# Side-chain swaps in a nanobody directed at inosine-5'-monophosphate dehydrogenase

The surface covered by this nanobody lay mainly near the amino terminus of the target chain, where a short helix runs into a loop of aromatic, charged and aliphatic residues, and it extended onto strands from the far end of the sequence. The target was inosine-5'-monophosphate dehydrogenase from Eubacteriales, possibly a single domain of it. All structures and effects described here were computed, and none rests on a binding experiment.

Target sequence: MKIRDIMHYEVVMLNPEDTVKKALDLMNEKKINGAPVVDKYRKLQGIVVKADIYRFLIEEGHYDTYPISNIMTKSVVTADIDEDIVDAAQKIIENNIEAIPILEDKKVVGLLSMENIIEHFIELNKRR

Starting nanobody: EVQLVESGGGLVQTGDSLRLSCAASGSSVSLSFVAWFRQAPGKQRELVARVIEDVPILYADFAKVRFTISRDTAKQTVYLQMSSLRPEDTAVYYCAVDQSFKKYWGQGTQVTVSS

Predicted starting complex, target first:
Amino acid sequence: MKIRDIMHYEVVMLNPEDTVKKALDLMNEKKINGAPVVDKYRKLQGIVVKADIYRFLIEEGHYDTYPISNIMTKSVVTADIDEDIVDAAQKIIENNIEAIPILEDKKVVGLLSMENIIEHFIELNKRR
Amino acid sequence: EVQLVESGGGLVQTGDSLRLSCAASGSSVSLSFVAWFRQAPGKQRELVARVIEDVPILYADFAKVRFTISRDTAKQTVYLQMSSLRPEDTAVYYCAVDQSFKKYWGQGTQVTVSS
């Protein structure tokens, strides 16, 4: 089973100059825990997760007007859309991360989380 | 909420062509993220073709030469033109649309290709 066969293609993406406030508001509105940060060509710049935003905002002197480029994780583990789902899950586990951006010809086309993988296997069992 | 209804399937012979249609309805339907999938008996569902706005169209290897996905946004319809059909193309074909971070599915249309 390839990532392309199960992934959602609509993905929330952020730009490096977006504020912490915009990112958090968008994540709350869309009920998501993280988003890839991309340039105008969908090239990956980093990833921001809600937990990192909260850790940032807890510190005194940190404000939600701060650009996400300064808090995003820049060394990002990714997967290609043609990779196997089990291999993607293993990447998530081995790297102790919650989600990975999915690439197609070096462009971000999605974000795959452990929750998405679990939901897929739950759906498979309901079809039995 | 988006509702999808596939049509155009049927029984055909090897070498024939078929055009599948997927009519989308509902409030504020967007065709920015659309795909065709297929599921043969005893096999898992697989991507046939996918459109993402501002990204090149993706085709599965078996579809690259023989199938064409297209959209008519005025009619809110997604198409799959299939040519040079083979018995291994026999499957239920599903239209899918991603909107508001949900994937919506049609009921599927059966394509059967005889020798």

Residues are numbered sequentially along each chain, not by an antibody convention. In the starting model, the nanobody's framework met the target's Met1, Arg4 and Asp5. Of the three binding loops, CDR1 lay against target Tyr9 and Glu10, CDR2 reached from Tyr9 to Glu104 and Val109, and CDR3 followed the loop from Met7 to Val12. Each step was compared with the baseline, the best design up to that point.

## Step 1: isoleucine 52 to serine

Swapping isoleucine 52 to serine in CDR2 left predicted binding about the same. Ile52 had rested against the target's Tyr9 and Val109, whereas the smaller serine only grazed Tyr9. The backbone of nanobody Glu53 gained a hydrogen bond to target Arg42, which may have offset the lost packing. The baseline kept isoleucine.

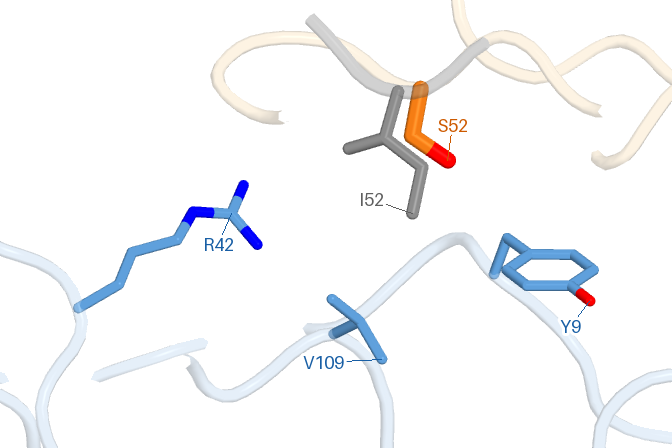
Isoleucine 52 to serine beside target Tyr9, Arg42 and Val109, with the old side chain in gray, the new one in orange and target residues in blue. Dashes in these pictures mark polar contacts in a single prediction; only those that persist from model to model count as bonds in the text.

## Step 2: arginine 50 to phenylalanine and isoleucine 52 to valine

Together, arginine 50 to phenylalanine and isoleucine 52 to valine gave a large predicted loss. The CDR2 residue Arg50 had lain against target Tyr9 and formed a salt bridge with Glu104, which phenylalanine cannot make, while valine shortened the side chain facing Tyr9 and Val109. The variant could not be placed reliably on the target and was discarded. This step alone could not apportion the loss between the swaps.

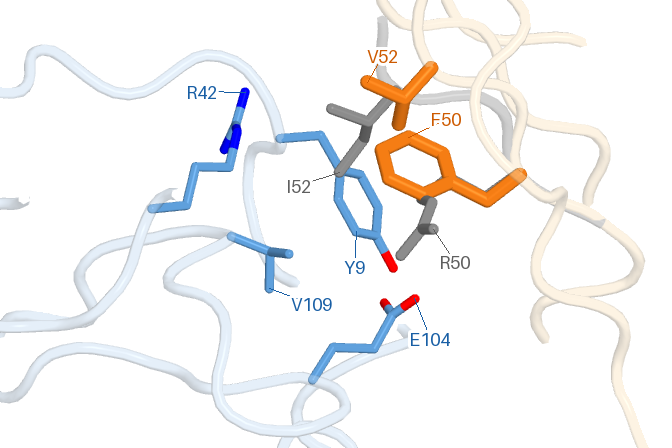
Arginine 50 to phenylalanine and isoleucine 52 to valine, overlaid on the baseline pose near target Tyr9, Arg42, Glu104 and Val109.

## Step 3: lysine 103 to arginine

With lysine 103 to arginine in CDR3, predicted affinity was essentially unchanged. Both side chains hydrogen-bonded to the backbone of target Met7 and lay against His8. Either long, basic residue appeared able to reach that backbone, and lysine stayed in the baseline.

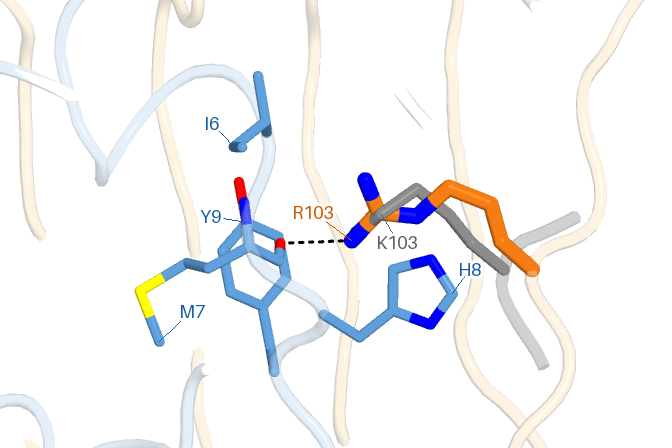
Lysine 103 to arginine alongside target Ile6, Met7, His8 and Tyr9.

## Step 4: arginine 50 to valine

The design carrying arginine 50 to valine was predicted to bind far worse and was dropped. Valine has neither the charge to pair with target Glu104 nor arginine's long reach along Tyr9, and no dependable pose emerged. A swap at position 50 was therefore sufficient by itself to unsettle the modelled complex.

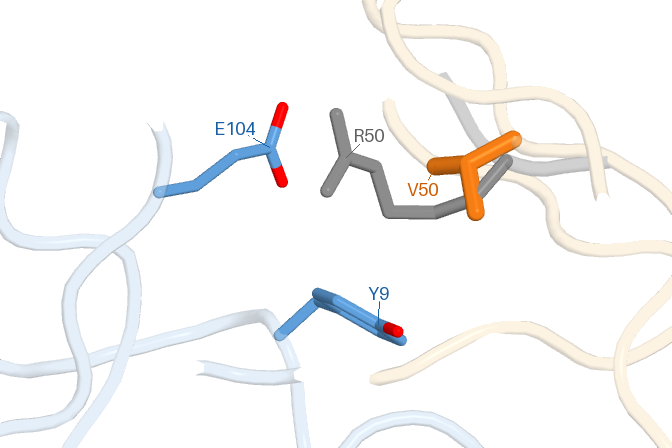
Arginine 50 to valine, superimposed on the baseline pose with target Tyr9 and Glu104.

## Step 5: phenylalanine 33 to tryptophan

Predicted binding was much weaker after the CDR1 swap of phenylalanine 33 to tryptophan. Phe33 had sat against target Tyr9 and Glu10, but the variant's position on the target was uncertain. The larger indole ring may have found too little room beside this loop. The swap was not kept.

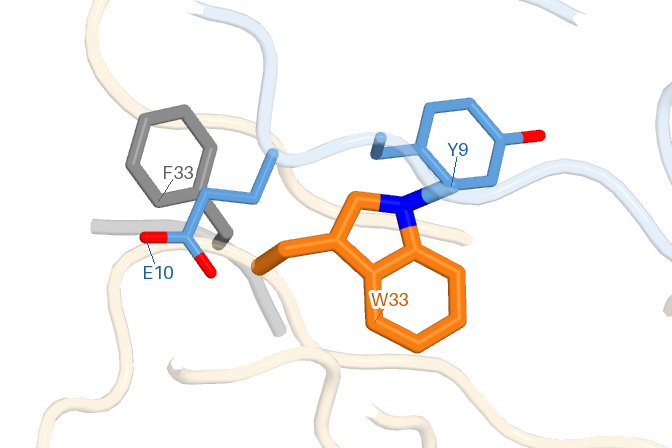
Phenylalanine 33 to tryptophan next to target Tyr9 and Glu10.

## Step 6: tyrosine 59 to valine and aspartate 98 to lysine

Combining tyrosine 59 to valine with aspartate 98 to lysine produced a design that ranked far worse. Tyr59 in CDR2 had only brushed target Arg4, whereas Asp98 in CDR3 had hydrogen-bonded to the backbone of Tyr9. Lysine reverses the charge and cannot accept a hydrogen bond as a carboxylate does, making it the likelier cause, though neither swap was tested alone. No trustworthy pose was obtained, and both were discarded.

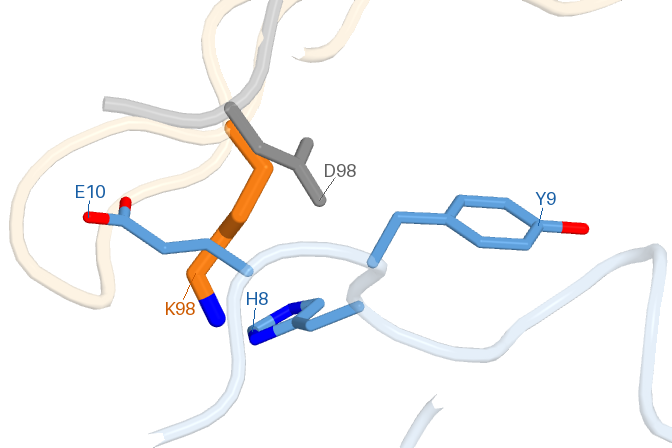
Aspartate 98 to lysine, laid over the baseline pose near target His8, Tyr9 and Glu10.

## Step 7: isoleucine 52 to glutamine

Isoleucine 52 to glutamine brought a predicted gain and entered the baseline. Like isoleucine, Gln52 packed against target Tyr9 and Val109, but its amide also hydrogen-bonded to the backbones of both. Nanobody Glu53 gained its backbone bond to Arg42, while nanobody Phe101 lost contact with Val11. Because the Glu53 bond had also appeared with serine, without benefit, the gain probably came from glutamine's combination of packing and polar reach.

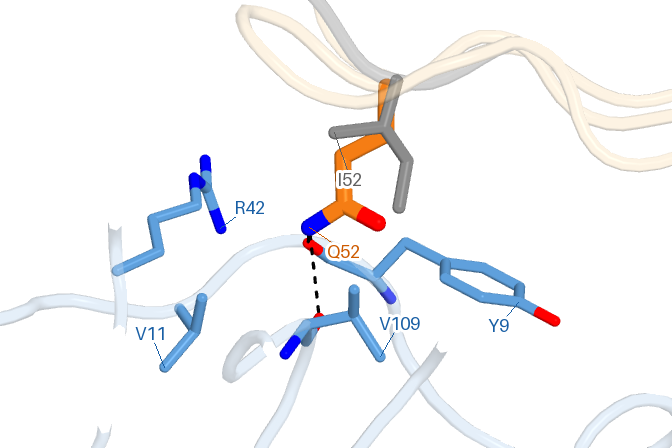
Isoleucine 52 to glutamine among target Tyr9, Val11, Arg42 and Val109.

## Step 8: serine 100 to tyrosine

The CDR3 swap of serine 100 to tyrosine made no appreciable difference to predicted affinity. Both residues hydrogen-bonded to target Glu10 through their own backbone, and the aromatic ring found no partner. The side chain seemed to matter little here, and serine was retained.

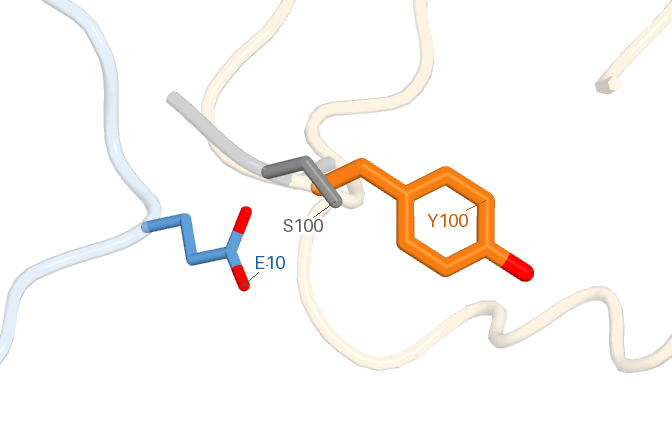
Serine 100 to tyrosine beside target Glu10.

## Step 9: phenylalanine 101 to leucine and lysine 103 to arginine

Predicted affinity was higher with phenylalanine 101 to leucine and lysine 103 to arginine, and both were carried forward. Leu101 preserved phenylalanine's backbone bond to target Glu10 and its packing against Glu10, Val12 and Lys30. Arg103 kept the bond to the Met7 backbone and lay against His8, a contact that Lys103 no longer made in the baseline. Nanobody Gln99 also gained a backbone bond to Glu10.

Arginine alone had been neutral in step 3, which hinted at a role for leucine. That comparison preceded Gln52, however, and leucine was never introduced alone, so the gain could be assigned only to the pair.

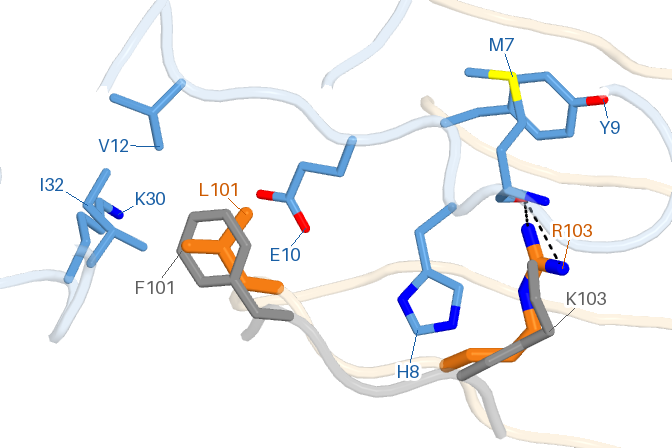
Phenylalanine 101 to leucine and lysine 103 to arginine with target Met7, His8, Tyr9, Glu10, Val12, Lys30 and Ile32.

## Step 10: serine 100 to proline

A large predicted loss followed the swap of serine 100 to proline. Pro100 touched target Glu10 and Lys30, but the backbone bonds to Glu10 from nanobody positions 99, 100 and 101 all disappeared, as did Leu101's packing on that residue. New contacts from nanobody Asp98 to Glu10, Gln99 to His8 and Leu101 to Lys31 did not compensate. Proline lacks a backbone NH and restricts the chain's shape, which probably pulled CDR3 out of alignment with the target loop. Serine remained.

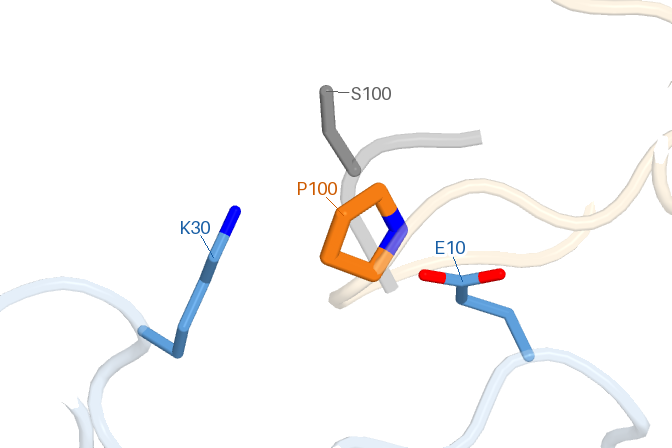
Serine 100 to proline near target Glu10 and Lys30.

## Step 11: aspartate 98 to asparagine and lysine 102 to leucine

The variant with aspartate 98 to asparagine and lysine 102 to leucine was predicted to bind much worse and was rejected. Asp98 had contacted target His8 and bonded to the Tyr9 backbone, while its CDR3 neighbor Lys102 had no persistent partner on the target. The variant yielded no reliable pose. As in step 6, suspicion fell on the missing carboxylate, but an effect of the accompanying swap could not be excluded.

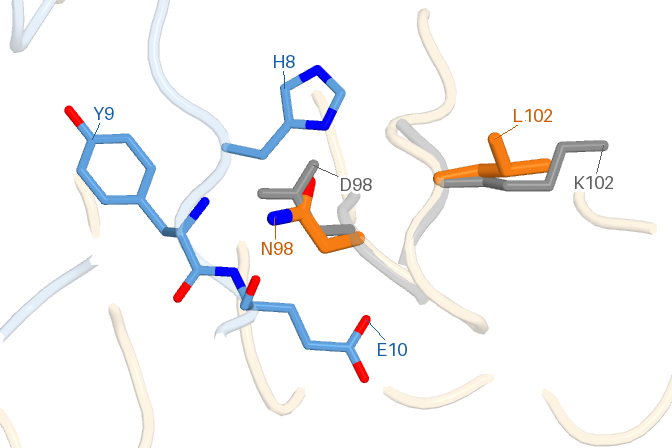
Aspartate 98 to asparagine and lysine 102 to leucine, overlaid on the baseline pose by target His8, Tyr9 and Glu10.

## Step 12: arginine 50 to methionine

Arginine 50 to methionine made predicted binding far weaker, and the baseline stood. Methionine is long and flexible enough that it might have imitated arginine's packing on target Tyr9, but it cannot form the salt bridge to Glu104. The absence of a convincing pose suggested that length without charge was insufficient.

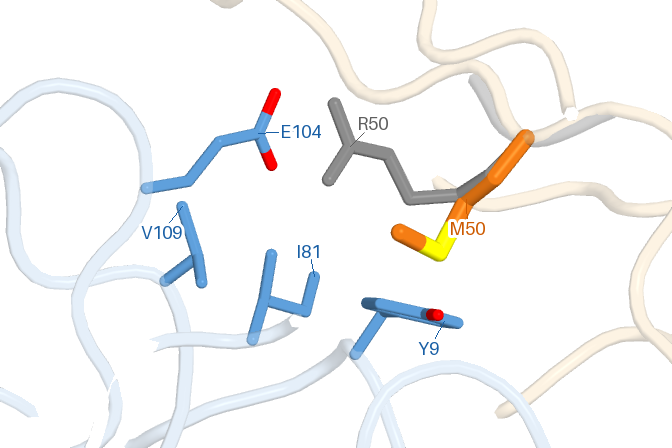
Arginine 50 to methionine, superimposed on the baseline pose with target Tyr9, Ile81, Glu104 and Val109.

## Step 13: serine 100 to asparagine

After serine 100 to asparagine, the design ranked about level with the baseline, which was kept. Asn100 maintained the backbone bond to target Glu10, consistent with the tolerance seen for tyrosine. Nanobody Gln99 lost its own bond to Glu10 at no evident cost, suggesting that this bond was dispensable.

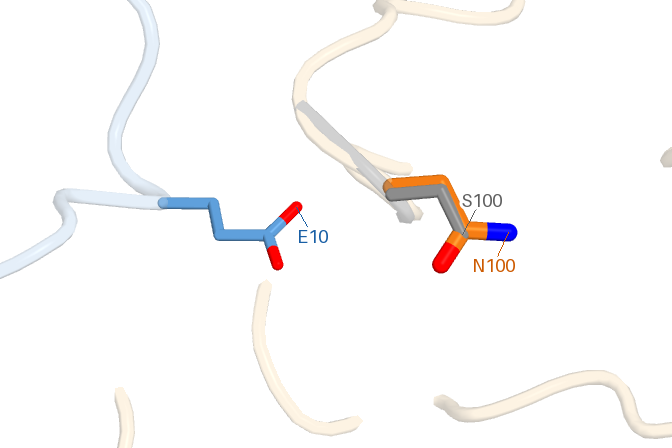
Serine 100 to asparagine next to target Glu10.

## Step 14: arginine 50 to tyrosine

For arginine 50 to tyrosine, predicted affinity was far lower. In principle, tyrosine offered a ring for target Tyr9 and a hydroxyl for Glu104, yet the variant could not be positioned with any certainty and was set aside. Small, flexible and aromatic replacements had now all given large predicted losses, and their shared lack of positive charge pointed to the salt bridge.

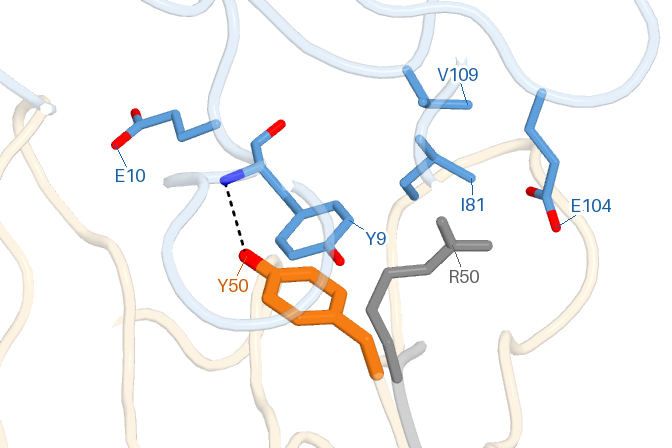
Arginine 50 to tyrosine among target Tyr9, Glu10, Ile81, Glu104 and Val109.

## Step 15: leucine 101 to alanine

Trimming leucine 101 to alanine resulted in a predicted loss. Ala101 kept the backbone bond to target Glu10 but no longer packed against Glu10, Val12 or Lys30. Nanobody Gln99 also lost its bond to Glu10, but since that had cost little in step 13, the missing side-chain packing was the more plausible explanation. Leucine was retained.

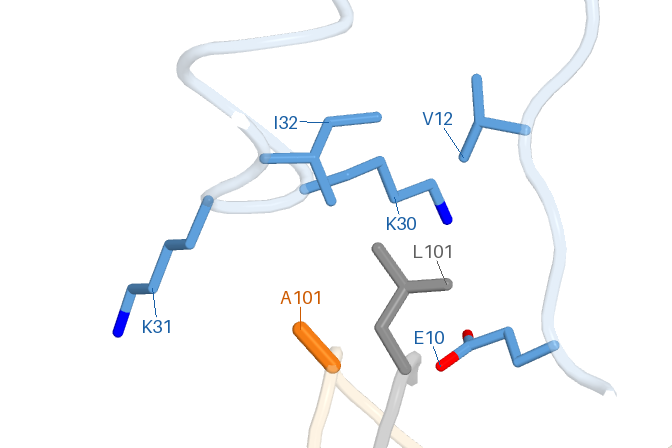
Leucine 101 to alanine facing target Glu10, Val12, Lys30, Lys31 and Ile32.

## Step 16: leucine 58 to histidine

With leucine 58 to histidine in CDR2, the nanobody ranked far worse, and the swap was abandoned. Leu58 had lain against target Arg4 and Glu104, presumably along the nonpolar stems of these charged residues. A flat, polar imidazole may have fitted that space poorly, although without a credible pose the cause remained uncertain.

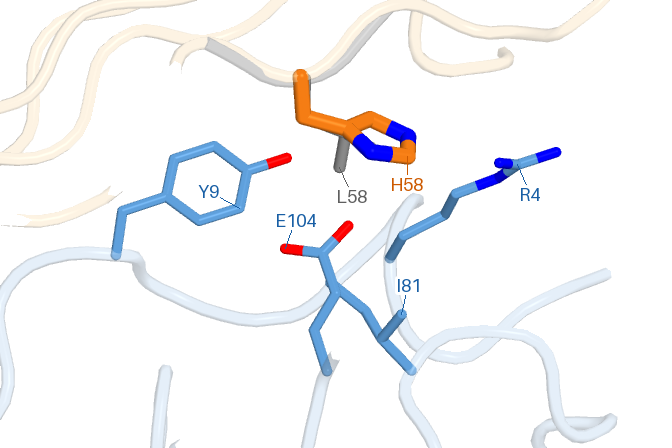
Leucine 58 to histidine near target Arg4, Tyr9, Ile81 and Glu104.

## Step 17: phenylalanine 33 to threonine

Swapping phenylalanine 33 to threonine strengthened predicted binding and set a new baseline. Thr33 still packed against target Tyr9 but gave up the contact with Glu10, so the contacts alone did not explain the gain. Taken with the large predicted loss for tryptophan, it suggested that a smaller side chain relieved crowding beside the target loop.

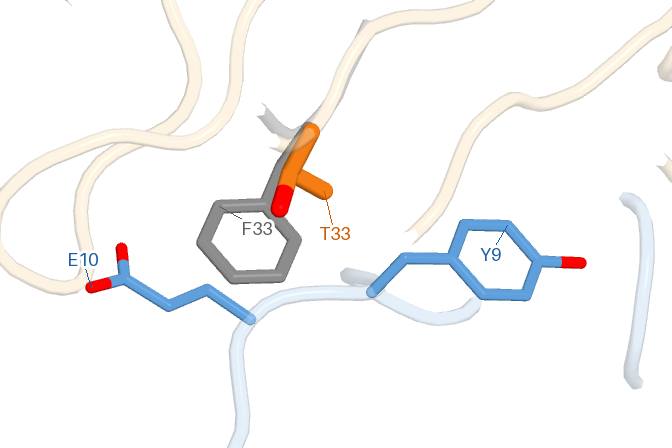
Phenylalanine 33 to threonine beside target Tyr9 and Glu10.

## The resulting design

The best design combined phenylalanine 33 to threonine, isoleucine 52 to glutamine, phenylalanine 101 to leucine and lysine 103 to arginine. It was predicted to bind far better than the starting nanobody, and its interface was modelled with confidence.

Final nanobody: EVQLVESGGGLVQTGDSLRLSCAASGSSVSLSTVAWFRQAPGKQRELVARVQEDVPILYADFAKVRFTISRDTAKQTVYLQMSSLRPEDTAVYYCAVDQSLKRYWGQGTQVTVSS

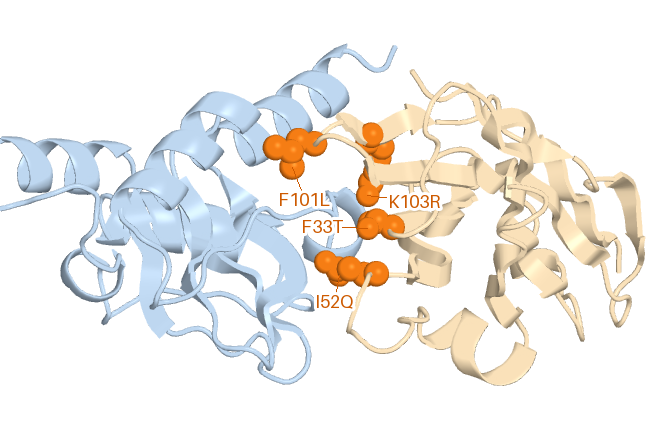
The whole final complex, with the target in pale blue, the nanobody in pale orange and the side chains that differ from the start as orange spheres.

## What the predictions favored against this target

The modelled interface centered on target Tyr9, surrounded by nanobody Thr33, Leu47, Arg50 and Gln52. The predictions favored arginine at position 50, paired with target Glu104, and leucine over histidine at 58. At 52 they favored a side chain that could both pack and hydrogen-bond to the backbones of target Tyr9 and Val109, as glutamine did. At 33, compact threonine was preferred to an aromatic ring.

Along CDR3, the predictions favored a backbone free to hydrogen-bond with target Glu10, with serine, tyrosine or asparagine acceptable at position 100. Position 101 called for a hydrophobic side chain large enough to reach target Val12 and Lys30, and 103 suited a long basic residue directed at the Met7 backbone. Asp98 appeared worth preserving, although it was only ever changed together with another residue. Framework contacts with target Met1, Arg4 and Asp5 persisted but were not tested. The choices to avoid, according to the predictions, were an uncharged residue at 50, tryptophan at 33, histidine at 58, proline at 100 and alanine at 101.